A three-helix minibinder against TusC

The starting design is a 69-residue minibinder that rests its second and third helices, and the loop between them, against TusC, a sulfurtransferase complex subunit from Gammaproteobacteria. All structures and binding changes here are computed predictions, not laboratory measurements.

Target sequence: MATIAVILTNPPYGNTNASEGVEFALASTNYGHECSVFFVGTGVLQLMANQQPATQKHHAKQLKVMPFYDIEDCYACAASLLKHNISVDTVPIDIHPLTPDELRATLATFDHTVTF

Starting binder sequence: DEKAEIRKEFAELKERYKDNPELKSKLEKLEFFLKIMLDGVDDPEKIAKIRKHFRRMAQRYIDEVEAQQ

Predicted structure:
Amino acid sequence: MATIAVILTNPPYGNTNASEGVEFALASTNYGHECSVFFVGTGVLQLMANQQPATQKHHAKQLKVMPFYDIEDCYACAASLLKHNISVDTVPIDIHPLTPDELRATLATFDHTVTF
Amino acid sequence: DEKAEIRKEFAELKERYKDNPELKSKLEKLEFFLKIMLDGVDDPEKIAKIRKHFRRMAQRYIDEVEAQQ
């Protein structure tokens, strides 16, 4: 068992990096790892409540299953949320905002960090 | 030993497709994820499931790129 931080830096559109990142996180806990997810930079766009094309609708469903796969700690960079005008109250999953300093400190506690 | 065999399998796969830049890049990323996913896993059943999962991912990448050509 290892502790894994999955850092999501891509929007839910334009490529498959966002869906691949969430798939990796879900697989890691399924194989017995502890996993936390971090939405950083444009990755916070995955948290927007906008109606989107069918592919983004599927991604939103994927995000909502994370708590059921024992991914209980989901974080977002507070500076990135502010930059993109995203309120924690509007997001589809429970998110703990972190300042940049808190983000660095929290990420340092993990055995592995993987960026998508 | 099992983990070493799995890592060798994917290293050989990466070498087989090294002359295709897109596949080389995708398989290098897959190899990195595989190493992380295997770290700290000792249950032989879980190791076998990880191997099967990553084989499926590798084949999907190969099929996707070859369909473009």

On binder helix 2, Phe33 lies against target Phe24, Val114 and Phe116, and Ile36 against target Ile4 and His112. Binder Met37 touches target Phe24, Ala27, Ser28 and Tyr31 and makes a backbone hydrogen bond to His33. In the binder's loop, Asp39 hydrogen-bonds to target His112 and Gly40 to target Met1. From helix 3, Lys46, Lys49, Ile50 and His53 gather around target Tyr31. Every mutation is in the binder, and each mutant is built on and compared with the reference, the best design so far.

1. p.Gly40Ala adds a methyl group to the loop residue whose backbone bonds to that of target Met1. The mutant ranks far worse, and the model cannot place it reliably on the target. Glycine permits backbone angles that other residues resist, and this loop may need them.

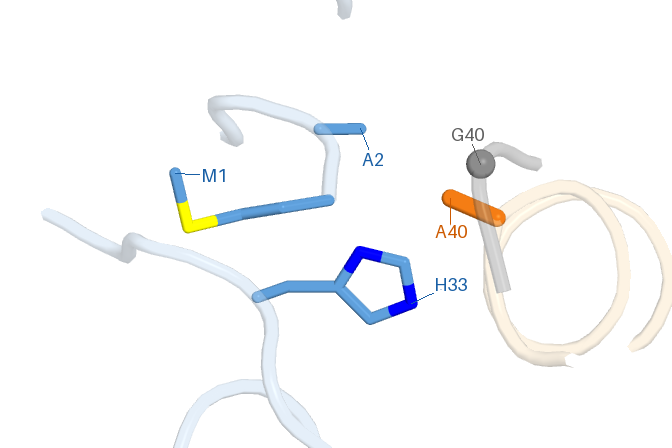
Close-up of p.Gly40Ala with target Met1, Ala2 and His33, showing the old side chain in gray, the new one in orange and target residues in blue. Here and below, any dashes link polar atoms that lie close in one sampled model; only those that persist from model to model count as bonds in the text.

2. p.Asp39Asn removes the charge from the partner of target His112, and p.Ile50Val shortens a contact with target Tyr31. The pair scores far below the reference, with no dependable binding mode. Asparagine can still hydrogen-bond, so the charge may matter, but the two effects cannot be separated.

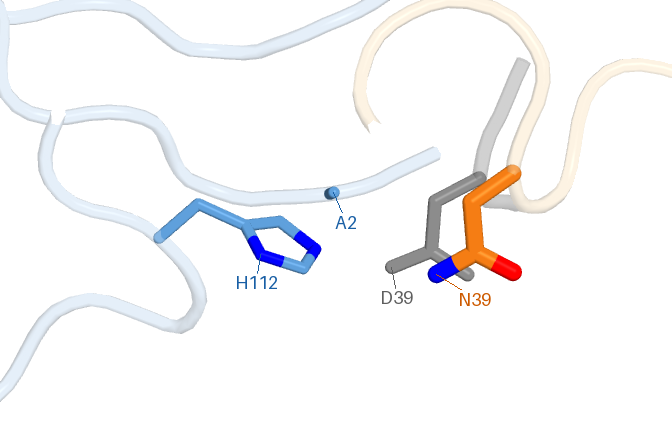
Close-up of p.Asp39Asn with target Ala2 and His112.

3. p.Asp39Ser and p.Gly40Ser replace the loop residues that bond to target His112 and Met1. The combination is computed to be strongly unfavorable, and its placement is uncertain. Serine may be too short to stand in for aspartate, though losing the glycine could be enough by itself.

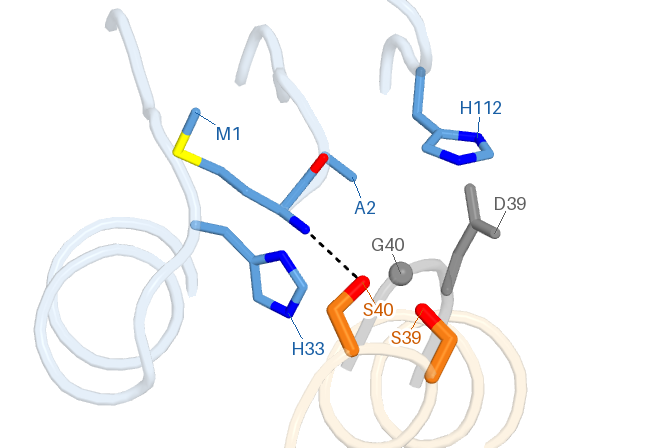
Close-up of p.Asp39Ser and p.Gly40Ser with target Met1, Ala2, His33 and His112.

4. p.Phe32Asn changes a helix 2 residue with no lasting target contact, while p.Lys46Thr shortens one that leans on target Tyr31. This mutant ranks better and becomes the reference. Thr46 still meets Tyr31, and Asn32 stays out of the interface. A compact side chain may sit against the ring more easily than flexible lysine, but either mutation could supply the gain.

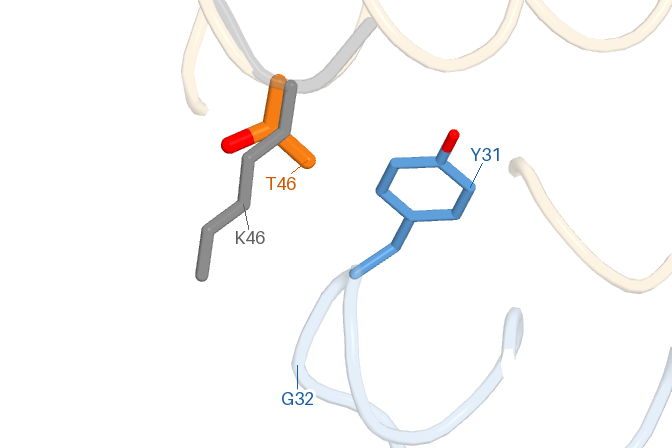
Close-up of p.Lys46Thr with target Tyr31 and Gly32.

5. p.Asp39Leu puts a hydrocarbon of similar size in place of the carboxylate bonded to target His112. It scores far below the reference and has no well-defined position on the target. Leucine cannot make that hydrogen bond, and this single mutation suggests that the aspartate anchors the loop.

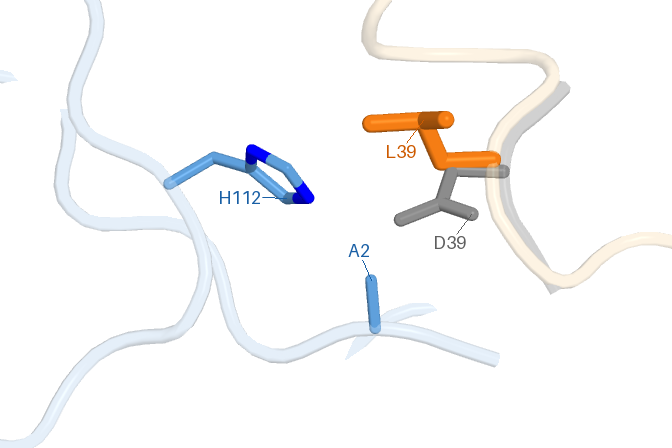
Close-up of p.Asp39Leu with target Ala2 and His112.

6. p.Met37Tyr enlarges the residue lying across target Phe24, Ala27, Ser28 and Tyr31, and p.Gly40Asn alters the partner of target Met1. Together they rank far worse, yielding no trustworthy complex. A rigid ring may not fit where methionine bends, although the glycine substitution clouds that reading.

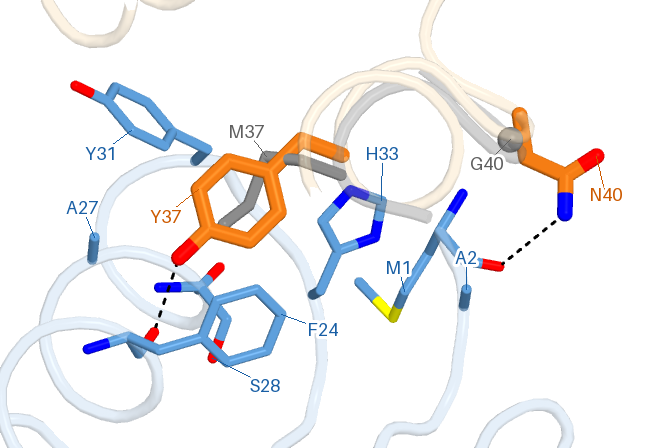
Close-up of p.Met37Tyr and p.Gly40Asn with target Met1, Ala2, Phe24, Ala27, Ser28, Tyr31 and His33.

7. p.Gly40His places a ring on the residue whose backbone pairs with target Met1. The mutant scores below the reference. His40 keeps the backbone bond and also touches target Met1 and Ala2. That packing may partly repay the cost of losing glycine, which would explain a milder penalty than with alanine.

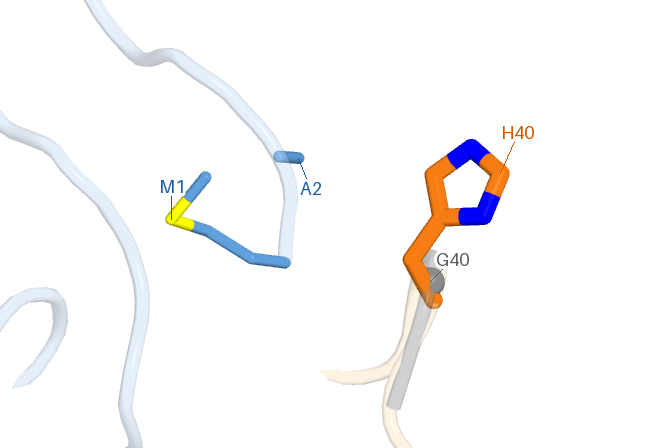
Close-up of p.Gly40His with target Met1 and Ala2.

8. p.Phe33Trp enlarges the ring set against target Phe24, Val114 and Phe116, and p.Gly40Pro changes the link to target Met1. The result is computed to be highly unfavorable, with no settled arrangement of the chains. Proline restricts the backbone and lacks an amide hydrogen, so it could account for the loss even if tryptophan fits.

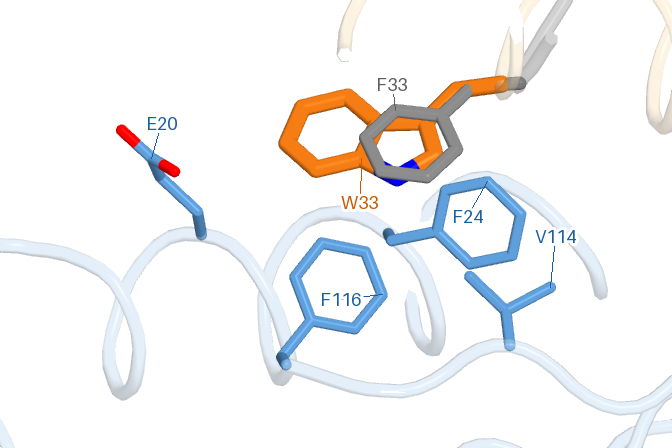
Close-up of p.Phe33Trp with target Glu20, Phe24, Val114 and Phe116.

9. p.Ile36Val trims one carbon from the side chain touching target Ile4 and His112. It ranks better and is carried forward as the reference. Val36 keeps both contacts and adds target Val114. The smaller hydrophobic group probably lets helix 2 settle more closely against the target's strands.

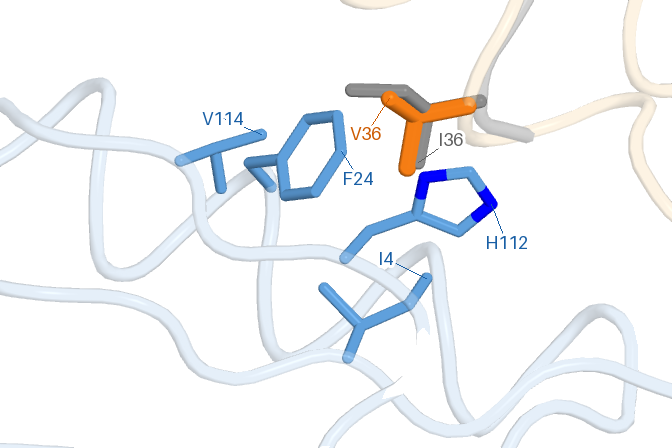
Close-up of p.Ile36Val with target Ile4, Phe24, His112 and Val114.

10. p.Thr46Arg brings a long, positive side chain to a position that rests on target Tyr31. The mutant falls far below the reference in rank. Arg46 still lies against Tyr31 and even hydrogen-bonds to its backbone, so the contacts do not explain the drop. Length or charge may be costly here.

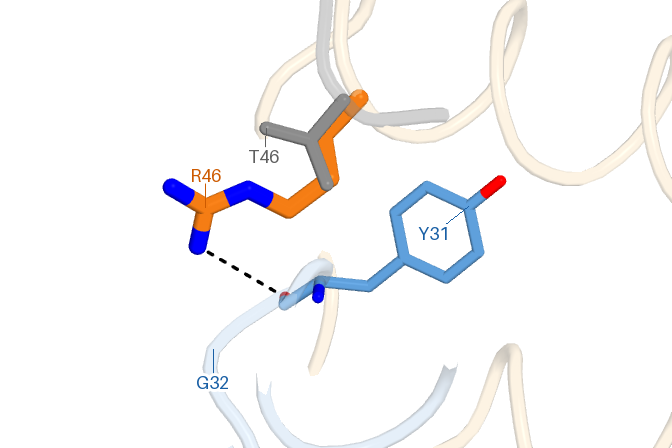
Close-up of p.Thr46Arg with target Tyr31 and Gly32.

11. p.Met37Ser shrinks the residue spanning target Phe24, Ala27, Ser28 and Tyr31, and p.Ile50Val trims another neighbor of Tyr31. This pair ranks worse. Ser37 retains Tyr31 and the backbone bond to target His33 but loses the other contacts, while Val50 still reaches Tyr31. Binder His53 trades its packing on Tyr31 for hydrogen bonds to that residue and target Glu23. Lost hydrophobic coverage is a plausible cause, though neither mutation is isolated.

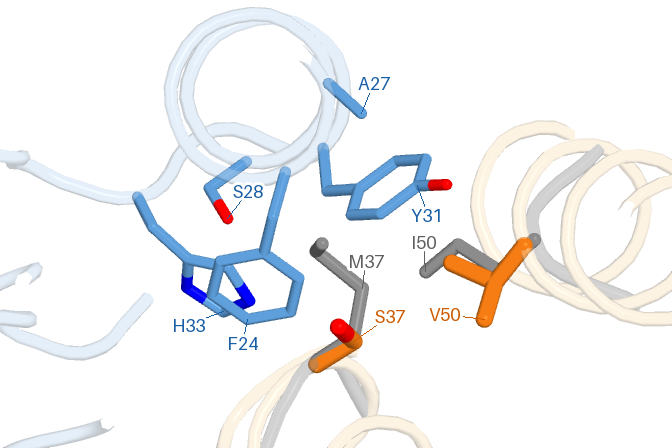
Close-up of p.Met37Ser and p.Ile50Val with target Phe24, Ala27, Ser28, Tyr31 and His33.

12. p.Val41Ala shortens a loop residue that only grazes target Met1, Tyr31 and His33, and p.Ile50Thr makes a contact with Tyr31 more polar. The mutant scores far below the reference and cannot be positioned with confidence. Both changes remove hydrophobic bulk, which may loosen the binder around the tyrosine.

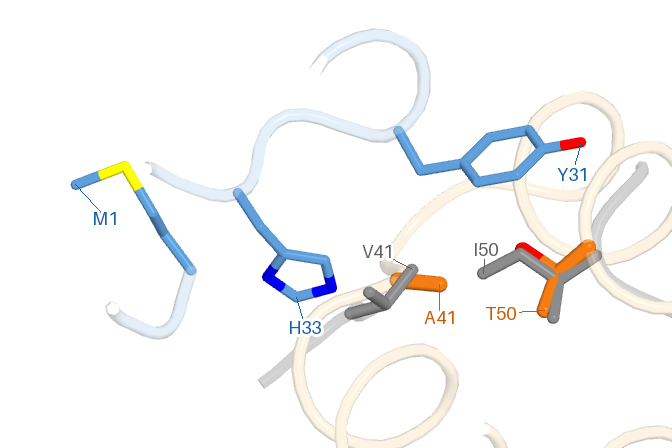
Close-up of p.Ile50Thr and p.Val41Ala with target Met1, Tyr31 and His33.

13. p.Lys49Arg, p.Arg60Tyr and p.Tyr61Gly all fall on helix 3. In the reference, Lys49 touches target Tyr31, Arg60 forms a salt bridge with target Glu23, and Tyr61 lies against target Glu20 and hydrogen-bonds to it. The set is computed to be unfavorable. Arg49 keeps its contact, but positions 60 and 61 disengage, so releasing the two glutamates is a likely contributor.

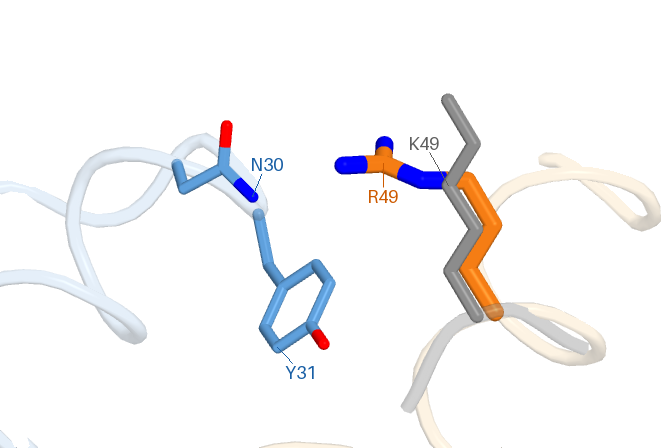
Close-up of p.Lys49Arg with target Asn30 and Tyr31.

14. p.Thr46Val swaps a hydroxyl for a methyl beside target Tyr31. The mutant ranks about level with the reference, which keeps threonine. Val46 makes the same contact, suggesting that the short, branched shape matters more than the hydroxyl.

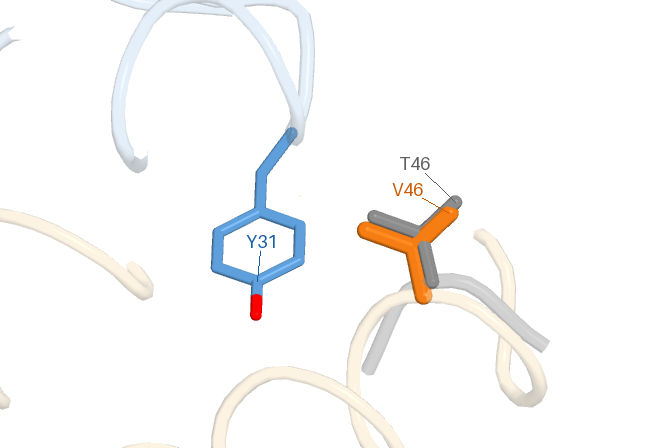
Close-up of p.Thr46Val with target Tyr31.

15. p.Lys24Gln neutralizes a helix 2 residue that has no stable contact with the target. It scores below the reference. Gln24 also stays clear, yet binder His53 loses its packing on target Tyr31 and binder Arg60 its salt bridge to target Glu23. The effect seems indirect, perhaps a shift of helix 3.

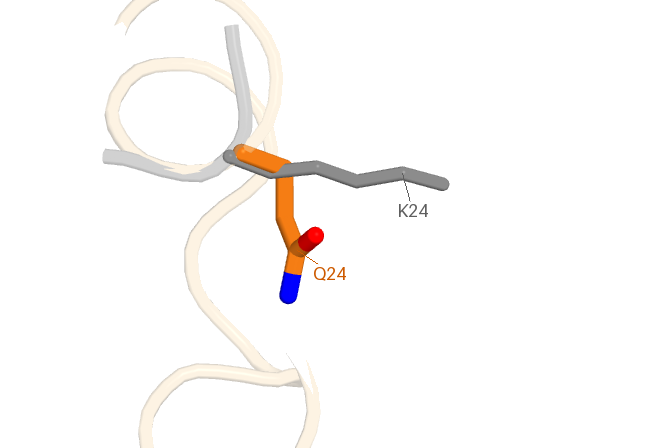
Close-up of p.Lys24Gln, with no target residue near enough to draw.

16. p.Met37Val, p.Gly40Arg and p.Arg60Met replace, respectively, the residue spanning target Phe24, Ala27, Ser28 and Tyr31, the backbone partner of target Met1, and the salt bridge to target Glu23. The mutant ranks far worse, without a credible docked structure. Shorter reach, a stiffer loop and a lost charge could each contribute.

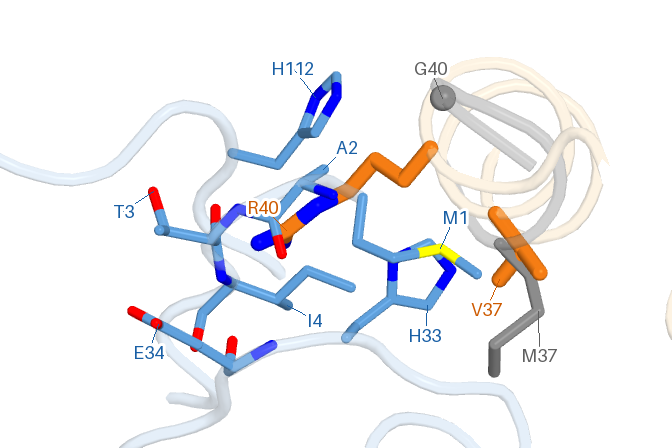
Close-up of p.Met37Val and p.Gly40Arg laid onto the earlier design's pose, with target Met1, Ala2, Thr3, Ile4, His33, Glu34 and His112.

17. p.Asp39Tyr and p.Lys49Phe introduce aromatic rings at residues that contact target His112 and Tyr31, respectively. The pair is computed to be very unfavorable, and its orientation is unresolved. Every mutant lacking Asp39 has fared this way, so little can be inferred about Phe49.

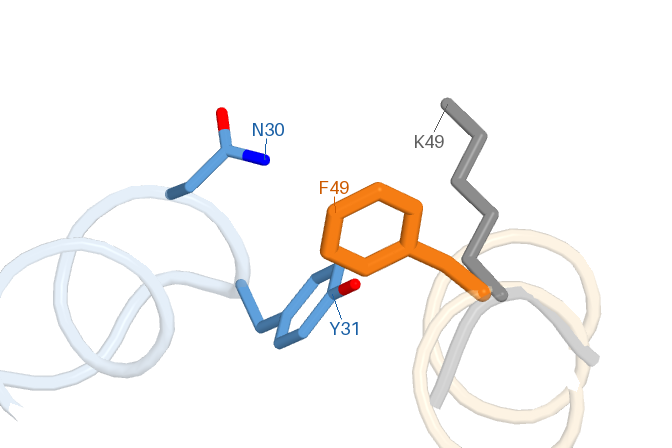
Close-up of p.Lys49Phe laid onto the earlier design's pose, with target Asn30 and Tyr31.

18. p.Leu13Val and p.Ala48Glu alter helix 1 and helix 3 residues with no persistent target contact, and p.Lys49Gly removes a side chain resting on target Tyr31. The mutant scores above the reference and replaces it. Gly49 makes a backbone hydrogen bond to Tyr31, while Val13 and Glu48 remain outside the interface. Removing the lysine may let the tyrosine approach the helix, but the gain belongs to the three mutations jointly.

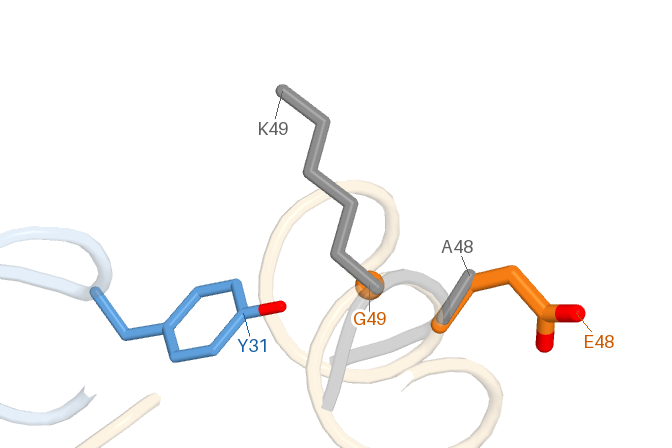
Close-up of p.Lys49Gly and p.Ala48Glu with target Tyr31.

19. p.Arg51Leu makes a charged helix 3 residue hydrophobic, at a position with no regular target contact. It ranks far worse. Leu51 forms no lasting contact either, so the interface offers no explanation; the arginine may support the binder's own fold.

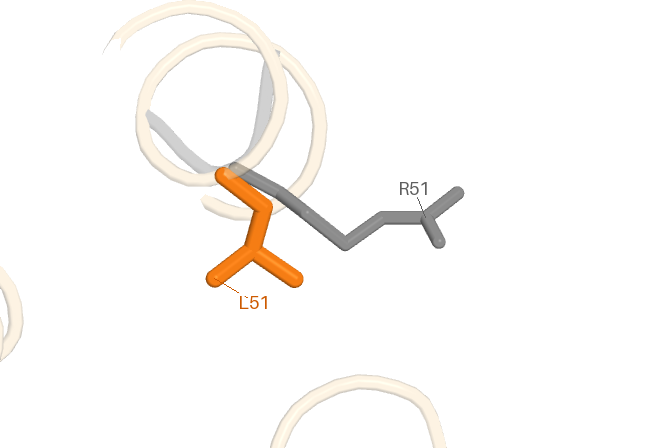
Close-up of p.Arg51Leu, with no target residue near enough to draw.

The best design is mutant 18, which carries p.Leu13Val, p.Phe32Asn, p.Ile36Val, p.Lys46Thr, p.Ala48Glu and p.Lys49Gly. It ranks far better than the start, and its interface is predicted with confidence.

Final binder sequence: DEKAEIRKEFAEVKERYKDNPELKSKLEKLENFLKVMLDGVDDPETIEGIRKHFRRMAQRYIDEVEAQQ

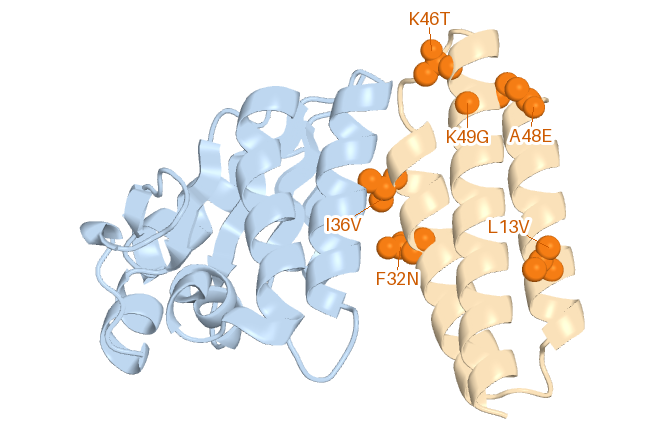
The whole final complex, with the target in pale blue, the binder in pale orange and side chains that differ from the start as orange spheres.

The predictions favor a hydrophobic face on binder helix 2, with Phe33 against target Phe24, Val114 and Phe116, valine rather than isoleucine at 36 against the target's strands, and long, flexible Met37 across the target's helix. In the loop they favor Asp39 for target His112 and Gly40 for target Met1, since every mutant that replaces either ranks lower.

Around target Tyr31, the best model has a short, branched residue at binder position 46, where threonine and valine do about equally well, along with Gly49, hydrophobic Ile50 and His53. Farther along helix 3, positive Arg60 and the hydrogen-bonding Tyr61 engage target Glu23 and Glu20. The support for Phe33, Met37, Gly49, Ile50, Arg60 and Tyr61 comes only from contacts and combined mutations, and His53 is never varied. The predictions argue against replacing Asp39 or Gly40, placing arginine at 46, or treating binder Lys24 and Arg51 as free to change because they lie outside the interface.